# Workshop Notes: A Nanobody Against a YCII-Related Domain Protein

The target is the YCII-related domain-containing protein from Sporidiobolaceae.

Target sequence: MLSLARPLARTSGLCLAQPARLSRRFPTSPVLRSFSMSASSAQKHNPWAEQLPKPADQLNSYLASLPDFAEGSKRMSIRPKHLEHAAEGFKLGWIVQAGATFADDSRTQMTGSWFLLREESLEKARARLAQDVYATDGAWDMSRATITPVAIAKH

Starting nanobody, numbered straight along the chain: QVQLVESGGGVVQPGRSLRLSCAASGSNFILVSMGWYRQAPGKQRELVASISVSSGNTNYADSVKGRFTISRDNSKNTMYLQMNSLKPEDTAVYYCYADGLGIYSGGPLVLEDYWGQGTQVTVSS

In silico complex, binder last:
Amino acid sequence: MLSLARPLARTSGLCLAQPARLSRRFPTSPVLRSFSMSASSAQKHNPWAEQLPKPADQLNSYLASLPDFAEGSKRMSIRPKHLEHAAEGFKLGWIVQAGATFADDSRTQMTGSWFLLREESLEKARARLAQDVYATDGAWDMSRATITPVAIAKH
Amino acid sequence: QVQLVESGGGVVQPGRSLRLSCAASGSNFILVSMGWYRQAPGKQRELVASISVSSGNTNYADSVKGRFTISRDNSKNTMYLQMNSLKPEDTAVYYCYADGLGIYSGGPLVLEDYWGQGTQVTVSS
């Protein structure tokens, strides 16, 4: 547990600078600059911004595979919001690591997401993932999701 | 690693056309997808069009279908958005976007998203 907490961490560029803040290359990482006022009224609930129920190192770990709908997935239209929301989860400790899955080794077609996340139970891990904008707005096909309890190896 | 630079924005009258360009430059990366997003004052950023690098498959927002065309020049790593029959509601800052895999000193591929600085399109009489 501890070893993973470290690598987070700090290094994974959880800071927005990567998805959002690296995004300093973005017209701005947080929503604030160019879009100030309307952002507040259009904001979706972020399940990754909720307060942890206990310190992250006291939560269980789960590995999730989250396939997109094979047809009509809305991944691209949702992606900026998803990345913004997930960044908070990395910062708070809900998300240990995450990324995209690809159809093959060419890595030219995203097919879904994978998450290594913290939660109290398998059922709660599924419920939290189901609240992600990718799940609620039509990117992930949650009926094909797999979520497995895991232990993170020390090294 | 990757820099995206948009060009082609400007002020035009309704019904006219503009062509946006986005040049991707840099080294040690593999592009996965590219697209255009826009943000009008007071609104959330929305997808306008996207294109898969490998297949060339395109997607369009319903509001632009039939009027806008996304294309890519593989030899120049440049993406274009042809915007015809422009309407006042198309007024926004248009951002070039890419998902890519960064390659660092023979290390693992790292998924990254890249954004341009934006180019203003204003449609007004």

No laboratory measurement stands behind anything here: the structures are computed, and each effect is called from how a structure prediction model rates the interface.

## CDR3 and its neighbor in CDR2

Q: Does L109F strengthen how the binder is predicted to hold onto the target?

A: No, predicted binding stays roughly where it was. L109 sits in CDR3 and rests against the target's R107. F109 leans on the same R107, although the modelled binder resettles slightly around it. Both side chains are greasy, so the change probably swaps one nonpolar contact for a similar one. The running best keeps L109.

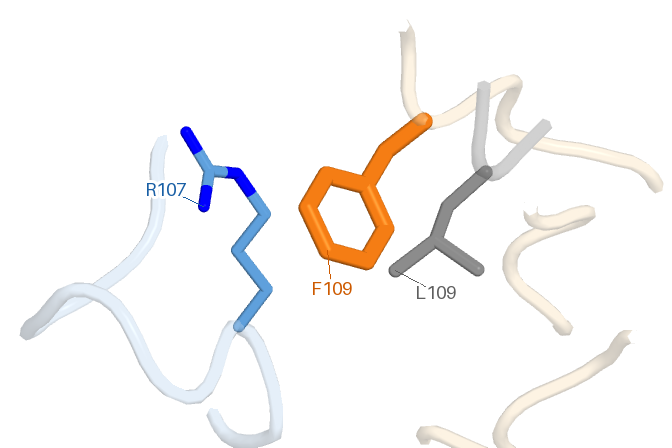
Close-up of L109F, with the old side chain in gray, the new one in orange and the target's R107 in blue. Each close-up shows one of several predicted models, with close polar atoms joined by dashes; the text counts only contacts that most of the models share.

Q: Could S52P/D99E boost the binder's predicted affinity for the target?

A: No, it likely reduces binding, and by a large margin. S52, in CDR2, makes only light contact with the target's T108. D99, in CDR3, does more: it forms a salt bridge with the target's R79 and also touches M110. With both changes in place, the model no longer settles on a trustworthy arrangement, so no new contacts can be read. Proline is stiffer than serine, and glutamate is longer than aspartate. Either could be the trouble, and this variant cannot say which. The running best keeps S52 and D99.

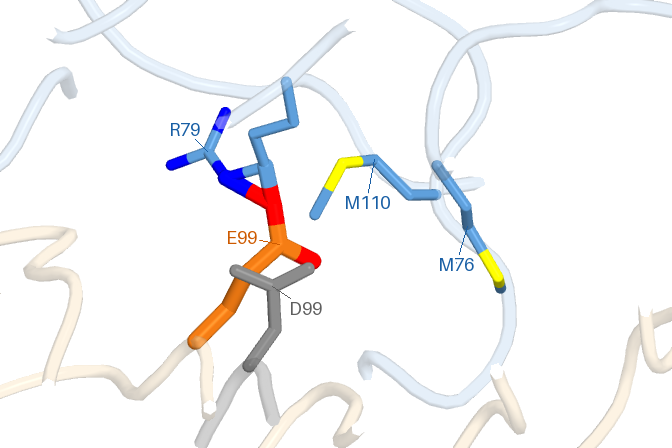
Close-up of the D99E change, with the target's M76, R79 and M110 drawn.

Q: Can you please tell me, is the D113T variant predicted to be better, worse, or the same as the running best for binding the target?

A: About the same. D113, near the end of CDR3, sits against the target's L83, and T113 does too. The binder shifts a little, and L101 elsewhere in CDR3 loses its contact with the target's F102. D113 has no charged partner on the target in this model, which may be why giving up its charge costs so little. The running best keeps D113.

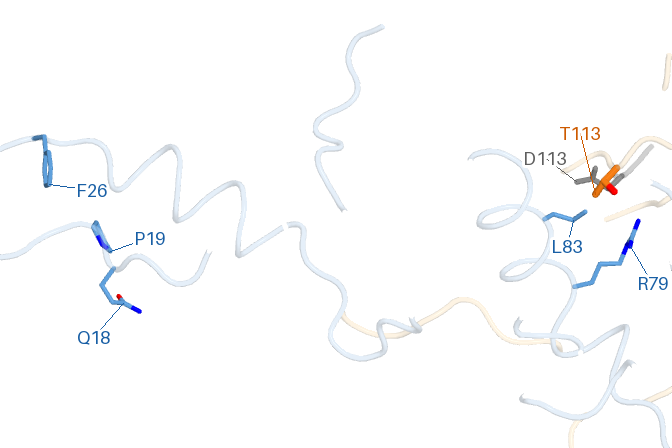
Close-up of D113T, with the target's Q18, P19, F26, R79 and L83 drawn.

## CDR1 and the acids of CDR3

Q: Is I30T predicted to be deleterious to binding of the target?

A: No; it is predicted to be advantageous. I30 is in CDR1 and has no steady contact with the target, and neither does T30. What changes is elsewhere: the binder shifts, and framework residue Q44 gains a hydrogen bond to the target's K81. That new bond may contribute, but the contacts do not show how a change at position 30 brings it about. I30T is carried forward, and the running best now has T30.

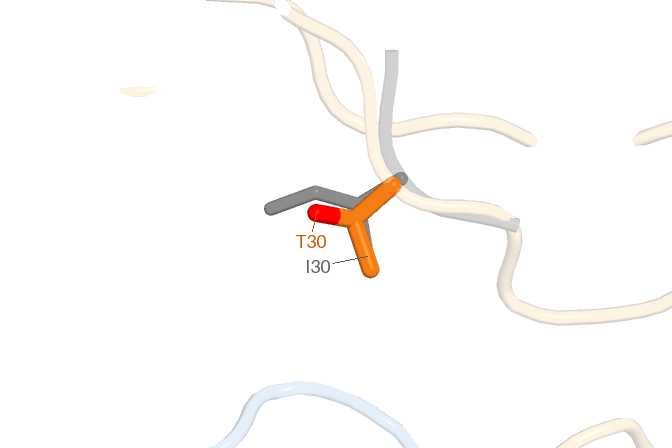
Close-up of I30T, where no target residue is close enough to be drawn.

Q: Does D99T/D113E strengthen the binder's predicted grip on the target?

A: No, predicted binding gets much weaker. Before the change, D99 pairs with the target's R79 and touches M110, while D113 rests on L83. Afterward the model offers no reliable placement, so the fate of these contacts is unknown. Threonine has no charge and cannot keep the salt bridge to R79, which may be part of the problem. The glutamate at 113 arrives at the same time, though, so the blame cannot be assigned. The running best keeps both aspartates.

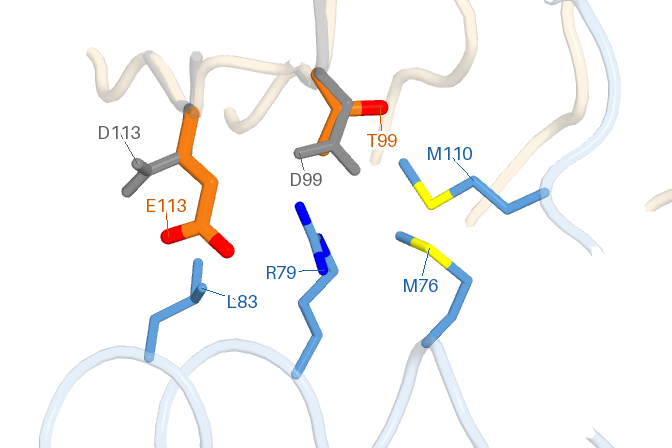
Close-up of D99T/D113E, the variant laid onto the earlier design's pose, with the target's M76, R79, L83 and M110 drawn.

Q: Could V32E boost the binder's predicted affinity for the target?

A: No, it likely reduces binding, and heavily. V32, in CDR1, nestles against the target's F102, T108 and M110. With E32, the model cannot place the binder with any assurance. Two of those three neighbors are greasy, so a plausible reading is that a charged side chain is poorly suited to a spot where valine fits well. The running best keeps V32.

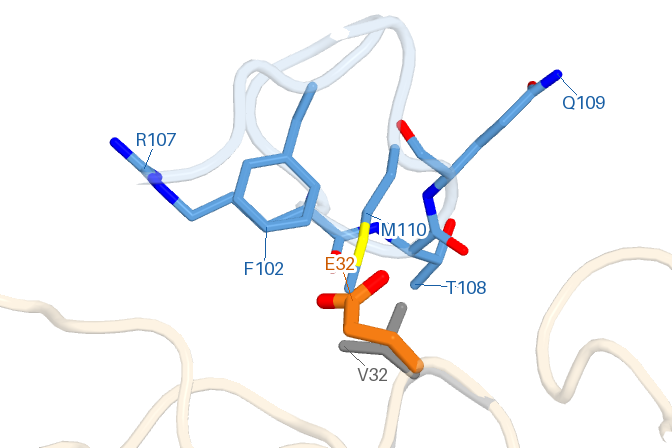
Close-up of V32E, the variant laid onto the earlier design's pose, with the target's F102, R107, T108, Q109 and M110 drawn.

Q: Can you please tell me, is the D99N variant predicted to be better, worse, or the same as the running best for binding the target?

A: About the same. N99 is uncharged, so the salt bridge from position 99 to the target's R79 goes, leaving only light contact with R79 and M110. As the binder shifts, D113 forms a salt bridge with R79 instead. There are losses too: V32 leaves the target's F102, and Q44 gives up its hydrogen bond to K81. The second aspartate probably compensates for the first, which would explain the level result. The running best keeps D99.

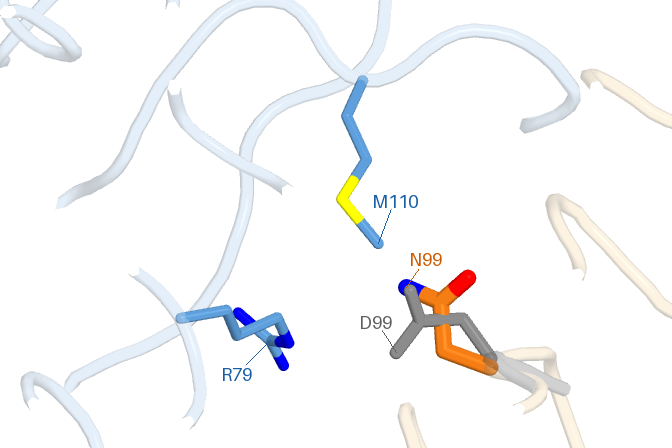
Close-up of D99N, the old binder laid onto the new pose, with the target's R79 and M110 drawn.

## Along CDR3, from 97 to 113

Q: Is D113Y predicted to be deleterious to binding of the target?

A: No; it is predicted to be advantageous. Y113 stays against the target's L83, where D113 was. The binder moves somewhat, and Y97, also in CDR3, now lies against the target's R79. A likely reason is that the larger aromatic side chain offers L83 more nonpolar surface than a small acid can. D113Y is carried forward, and the running best now has T30 and Y113.

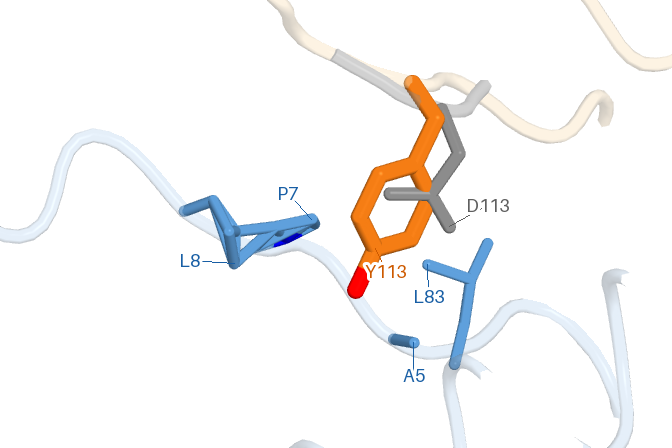
Close-up of D113Y, with the target's A5, P7, L8 and L83 drawn.

Q: Does Y97H strengthen how the binder is predicted to hold onto the target?

A: No, predicted binding gets far weaker. Y97 is a busy residue: it lies against the target's M76, R79 and L83, and it also has a hydrogen bond to R79. With H97, the model finds no placement it can stand behind. Histidine's ring is smaller and more polar than tyrosine's, so it may not cover the same mixed surface. The running best keeps Y97.

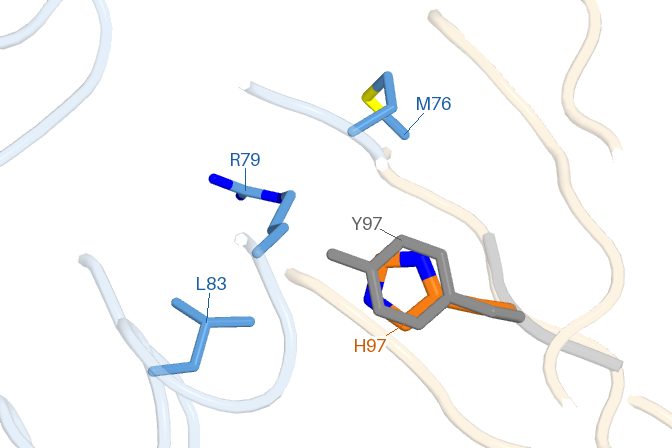
Close-up of Y97H, with the target's M76, R79 and L83 drawn.

Q: Could L111Y boost the binder's predicted affinity for the target?

A: No, it likely reduces binding by a wide margin. L111, in CDR3, sits against the target's A100 and M110, both nonpolar. Y111 leaves the model without a dependable arrangement. Tyrosine is bulkier than leucine and carries a polar hydroxyl, so it may be a poor match for the space leucine occupies. The running best keeps L111.

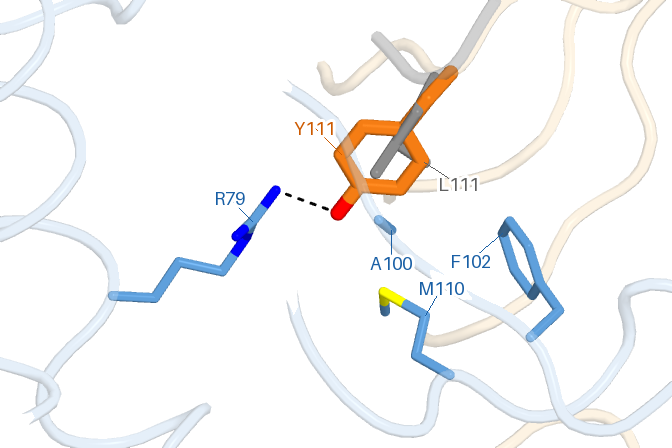
Close-up of L111Y, with the target's R79, A100, F102 and M110 drawn.

## CDR2 at 52 and CDR3 at 111

Q: Can you please tell me, is the S52T variant predicted to be better, worse, or the same as the running best for binding the target?

A: Better. T52 brushes the target's T108 just as lightly as S52 did, and the binder shifts a little. Threonine keeps serine's hydroxyl and adds a methyl group, but the listed contacts do not explain the gain. S52T is carried forward, and the running best now has T30, T52 and Y113.

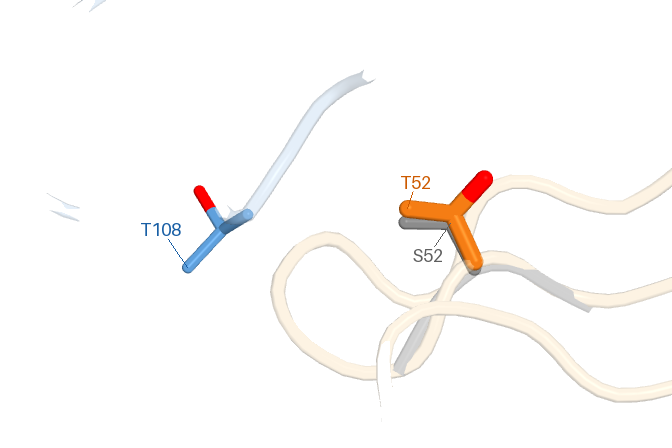
Close-up of S52T, the old binder laid onto the new pose, with the target's T108 drawn.

Q: Is L111E predicted to be deleterious to binding of the target?

A: Yes, predicted to be deleterious. This time the model does show what replaces the leucine. E111 forms a salt bridge with the target's R79 and a hydrogen bond to the backbone of A100, while the nonpolar contacts with A100 and M110 disappear. On paper that looks like a fair trade, yet the prediction goes down, perhaps because the new polar links do not repay the lost greasy contact. The running best keeps L111.

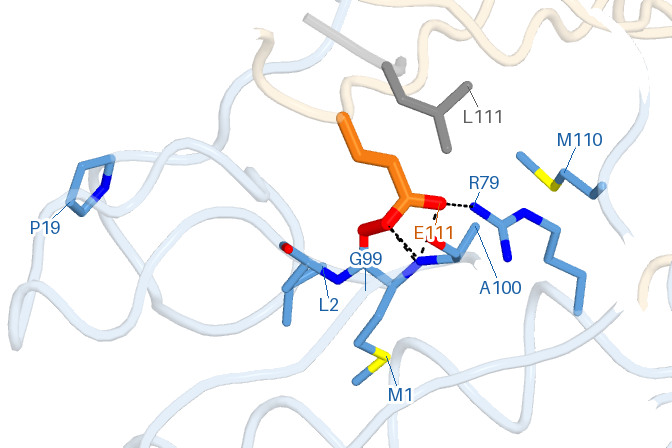
Close-up of L111E, with the target's M1, L2, P19, R79, G99, A100 and M110 drawn.

Q: Does L111N strengthen the binder's predicted grip on the target?

A: No, predicted binding gets much weaker. Leucine's contacts with the target's A100 and M110 are again at stake, and with N111 the model cannot settle the complex. Asparagine is close to leucine in size but polar, which suggests that filling the space is not enough here. The running best keeps L111.

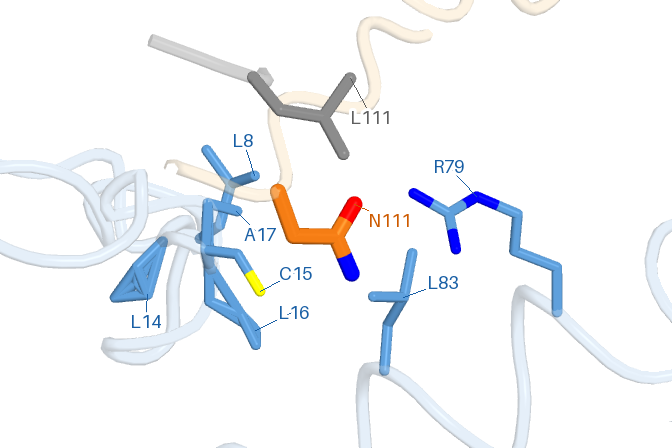
Close-up of L111N, the variant laid onto the earlier design's pose, with the target's L8, L14, C15, L16, A17, R79 and L83 drawn.

## CDR3 from 100 to 113

Q: Could Y113D boost the binder's predicted affinity for the target?

A: No, it likely reduces binding. This change restores the starting residue at 113, now alongside T30 and T52. D113 still reaches the target's L83, as Y113 does, and the binder shifts. The same contact is listed on both sides, so the difference may lie in how much nonpolar surface each side chain brings to it. The running best keeps Y113.

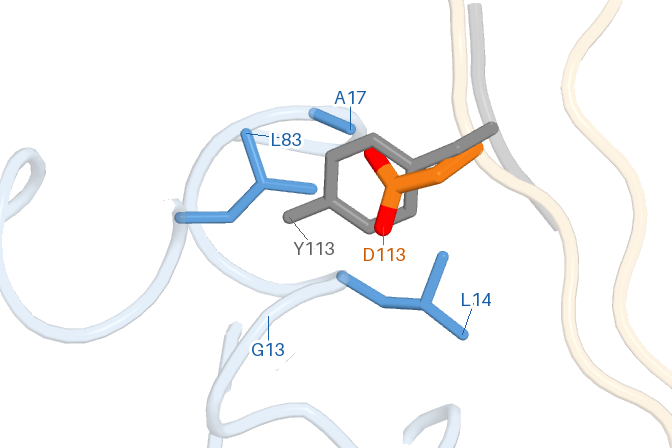
Close-up of Y113D, the old binder laid onto the new pose, with the target's G13, L14, A17 and L83 drawn.

Q: Can you please tell me, is the G100T/Y104M variant predicted to be better, worse, or the same as the running best for binding the target?

A: Better. Both positions are in CDR3, and neither has a steady contact with the target before or after the change. The binder shifts, but the contacts do not account for the gain, and the two changes cannot be separated. Both are carried forward, so the running best now has T30, T52, T100, M104 and Y113.

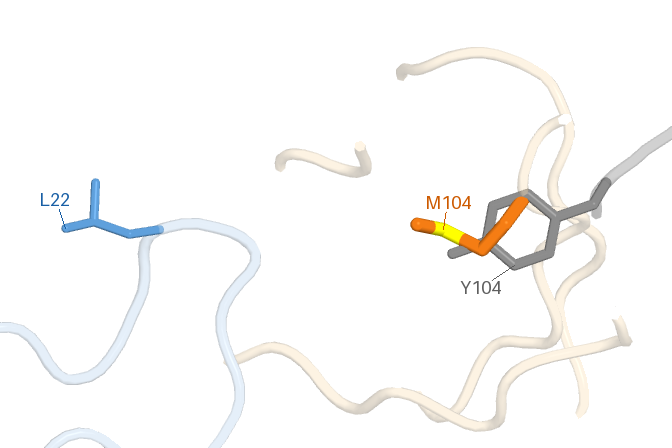
Close-up of the Y104M change, with the target's L22 drawn.

Q: Is L111S predicted to be deleterious to binding of the target?

A: Yes, strongly deleterious by prediction. L111 still rests on the target's A100 and M110, and S111 leaves the model with no arrangement to trust. Serine is both smaller and more polar than leucine, so it probably offers those two residues too little nonpolar surface. The running best keeps L111.

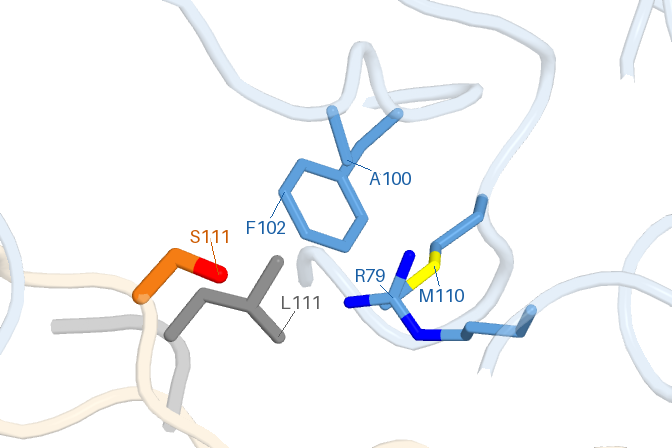
Close-up of L111S, with the target's R79, A100, F102 and M110 drawn.

Q: Does Y113K strengthen how the binder is predicted to hold onto the target?

A: No, predicted binding gets far weaker. In the running best, Y113 touches the target's R25 as well as L83. With K113, the model loses its confidence in the placement. Lysine is positively charged, as is R25, so repulsion is a reasonable suspect. The running best keeps Y113.

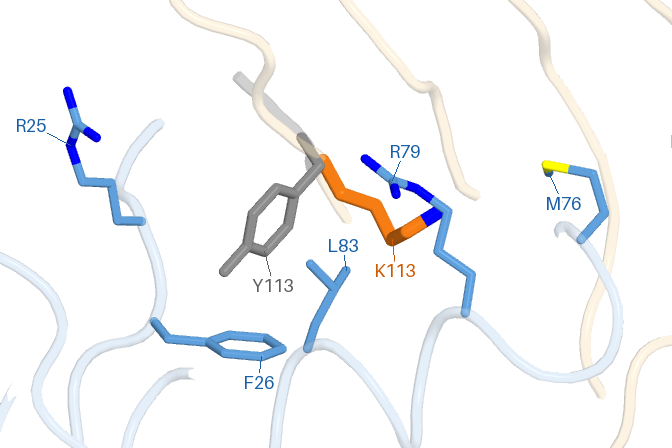
Close-up of Y113K, the variant laid onto the earlier design's pose, with the target's R25, F26, M76, R79 and L83 drawn.

## The whole interface

The overall best design carries I30T/S52T/G100T/Y104M/D113Y. It is predicted to bind far better than the start, though the model is only moderately confident in its interface.

Final nanobody: QVQLVESGGGVVQPGRSLRLSCAASGSNFTLVSMGWYRQAPGKQRELVASITVSSGNTNYADSVKGRFTISRDNSKNTMYLQMNSLKPEDTAVYYCYADTLGIMSGGPLVLEYYWGQGTQVTVSS

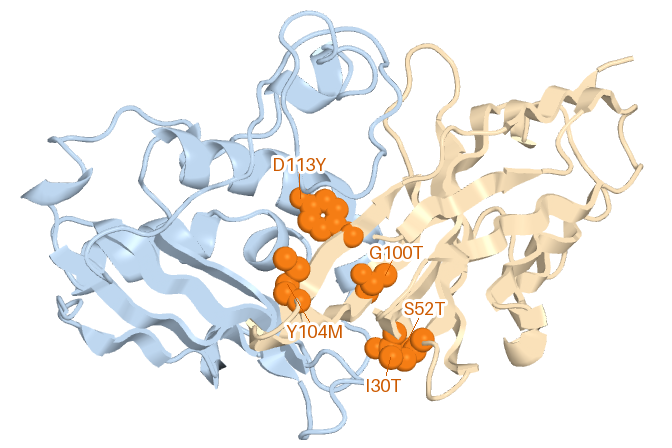
The whole final complex, with the target in pale blue, the binder in pale orange and the side chains that differ from the start as orange spheres.

## What this target wants from a binder

The predictions favor a binder that meets this target mainly through CDR3, with help from CDR1 and the framework. The clearest lesson is at 111, which faces the target's A100 and M110. Leucine is favored there, and tyrosine, glutamate, asparagine and serine all fare worse, so polar groups are best avoided.

At 113, beside the target's L83 and R25, the predictions favor tyrosine. Aspartate is weaker and lysine much weaker, while threonine merely matched aspartate in an earlier background. At 97, tyrosine suits the target's M76 and R79 better than histidine, and at 32 a small greasy valine is favored over glutamate; each rests on a single variant. At 109, against R107, leucine and phenylalanine look interchangeable.

Position 99 calls for more caution. Aspartate pairs with the target's R79, yet asparagine held level when D113 could take over that pairing. Glutamate and threonine failed there only alongside other changes, so neither is ruled out alone.

Finally, some predicted gains come from positions with little or no target contact: threonine at 30, threonine at 52, and the T100/M104 pair, whose shares remain unknown. Such positions are worth testing, even when the contacts offer no explanation.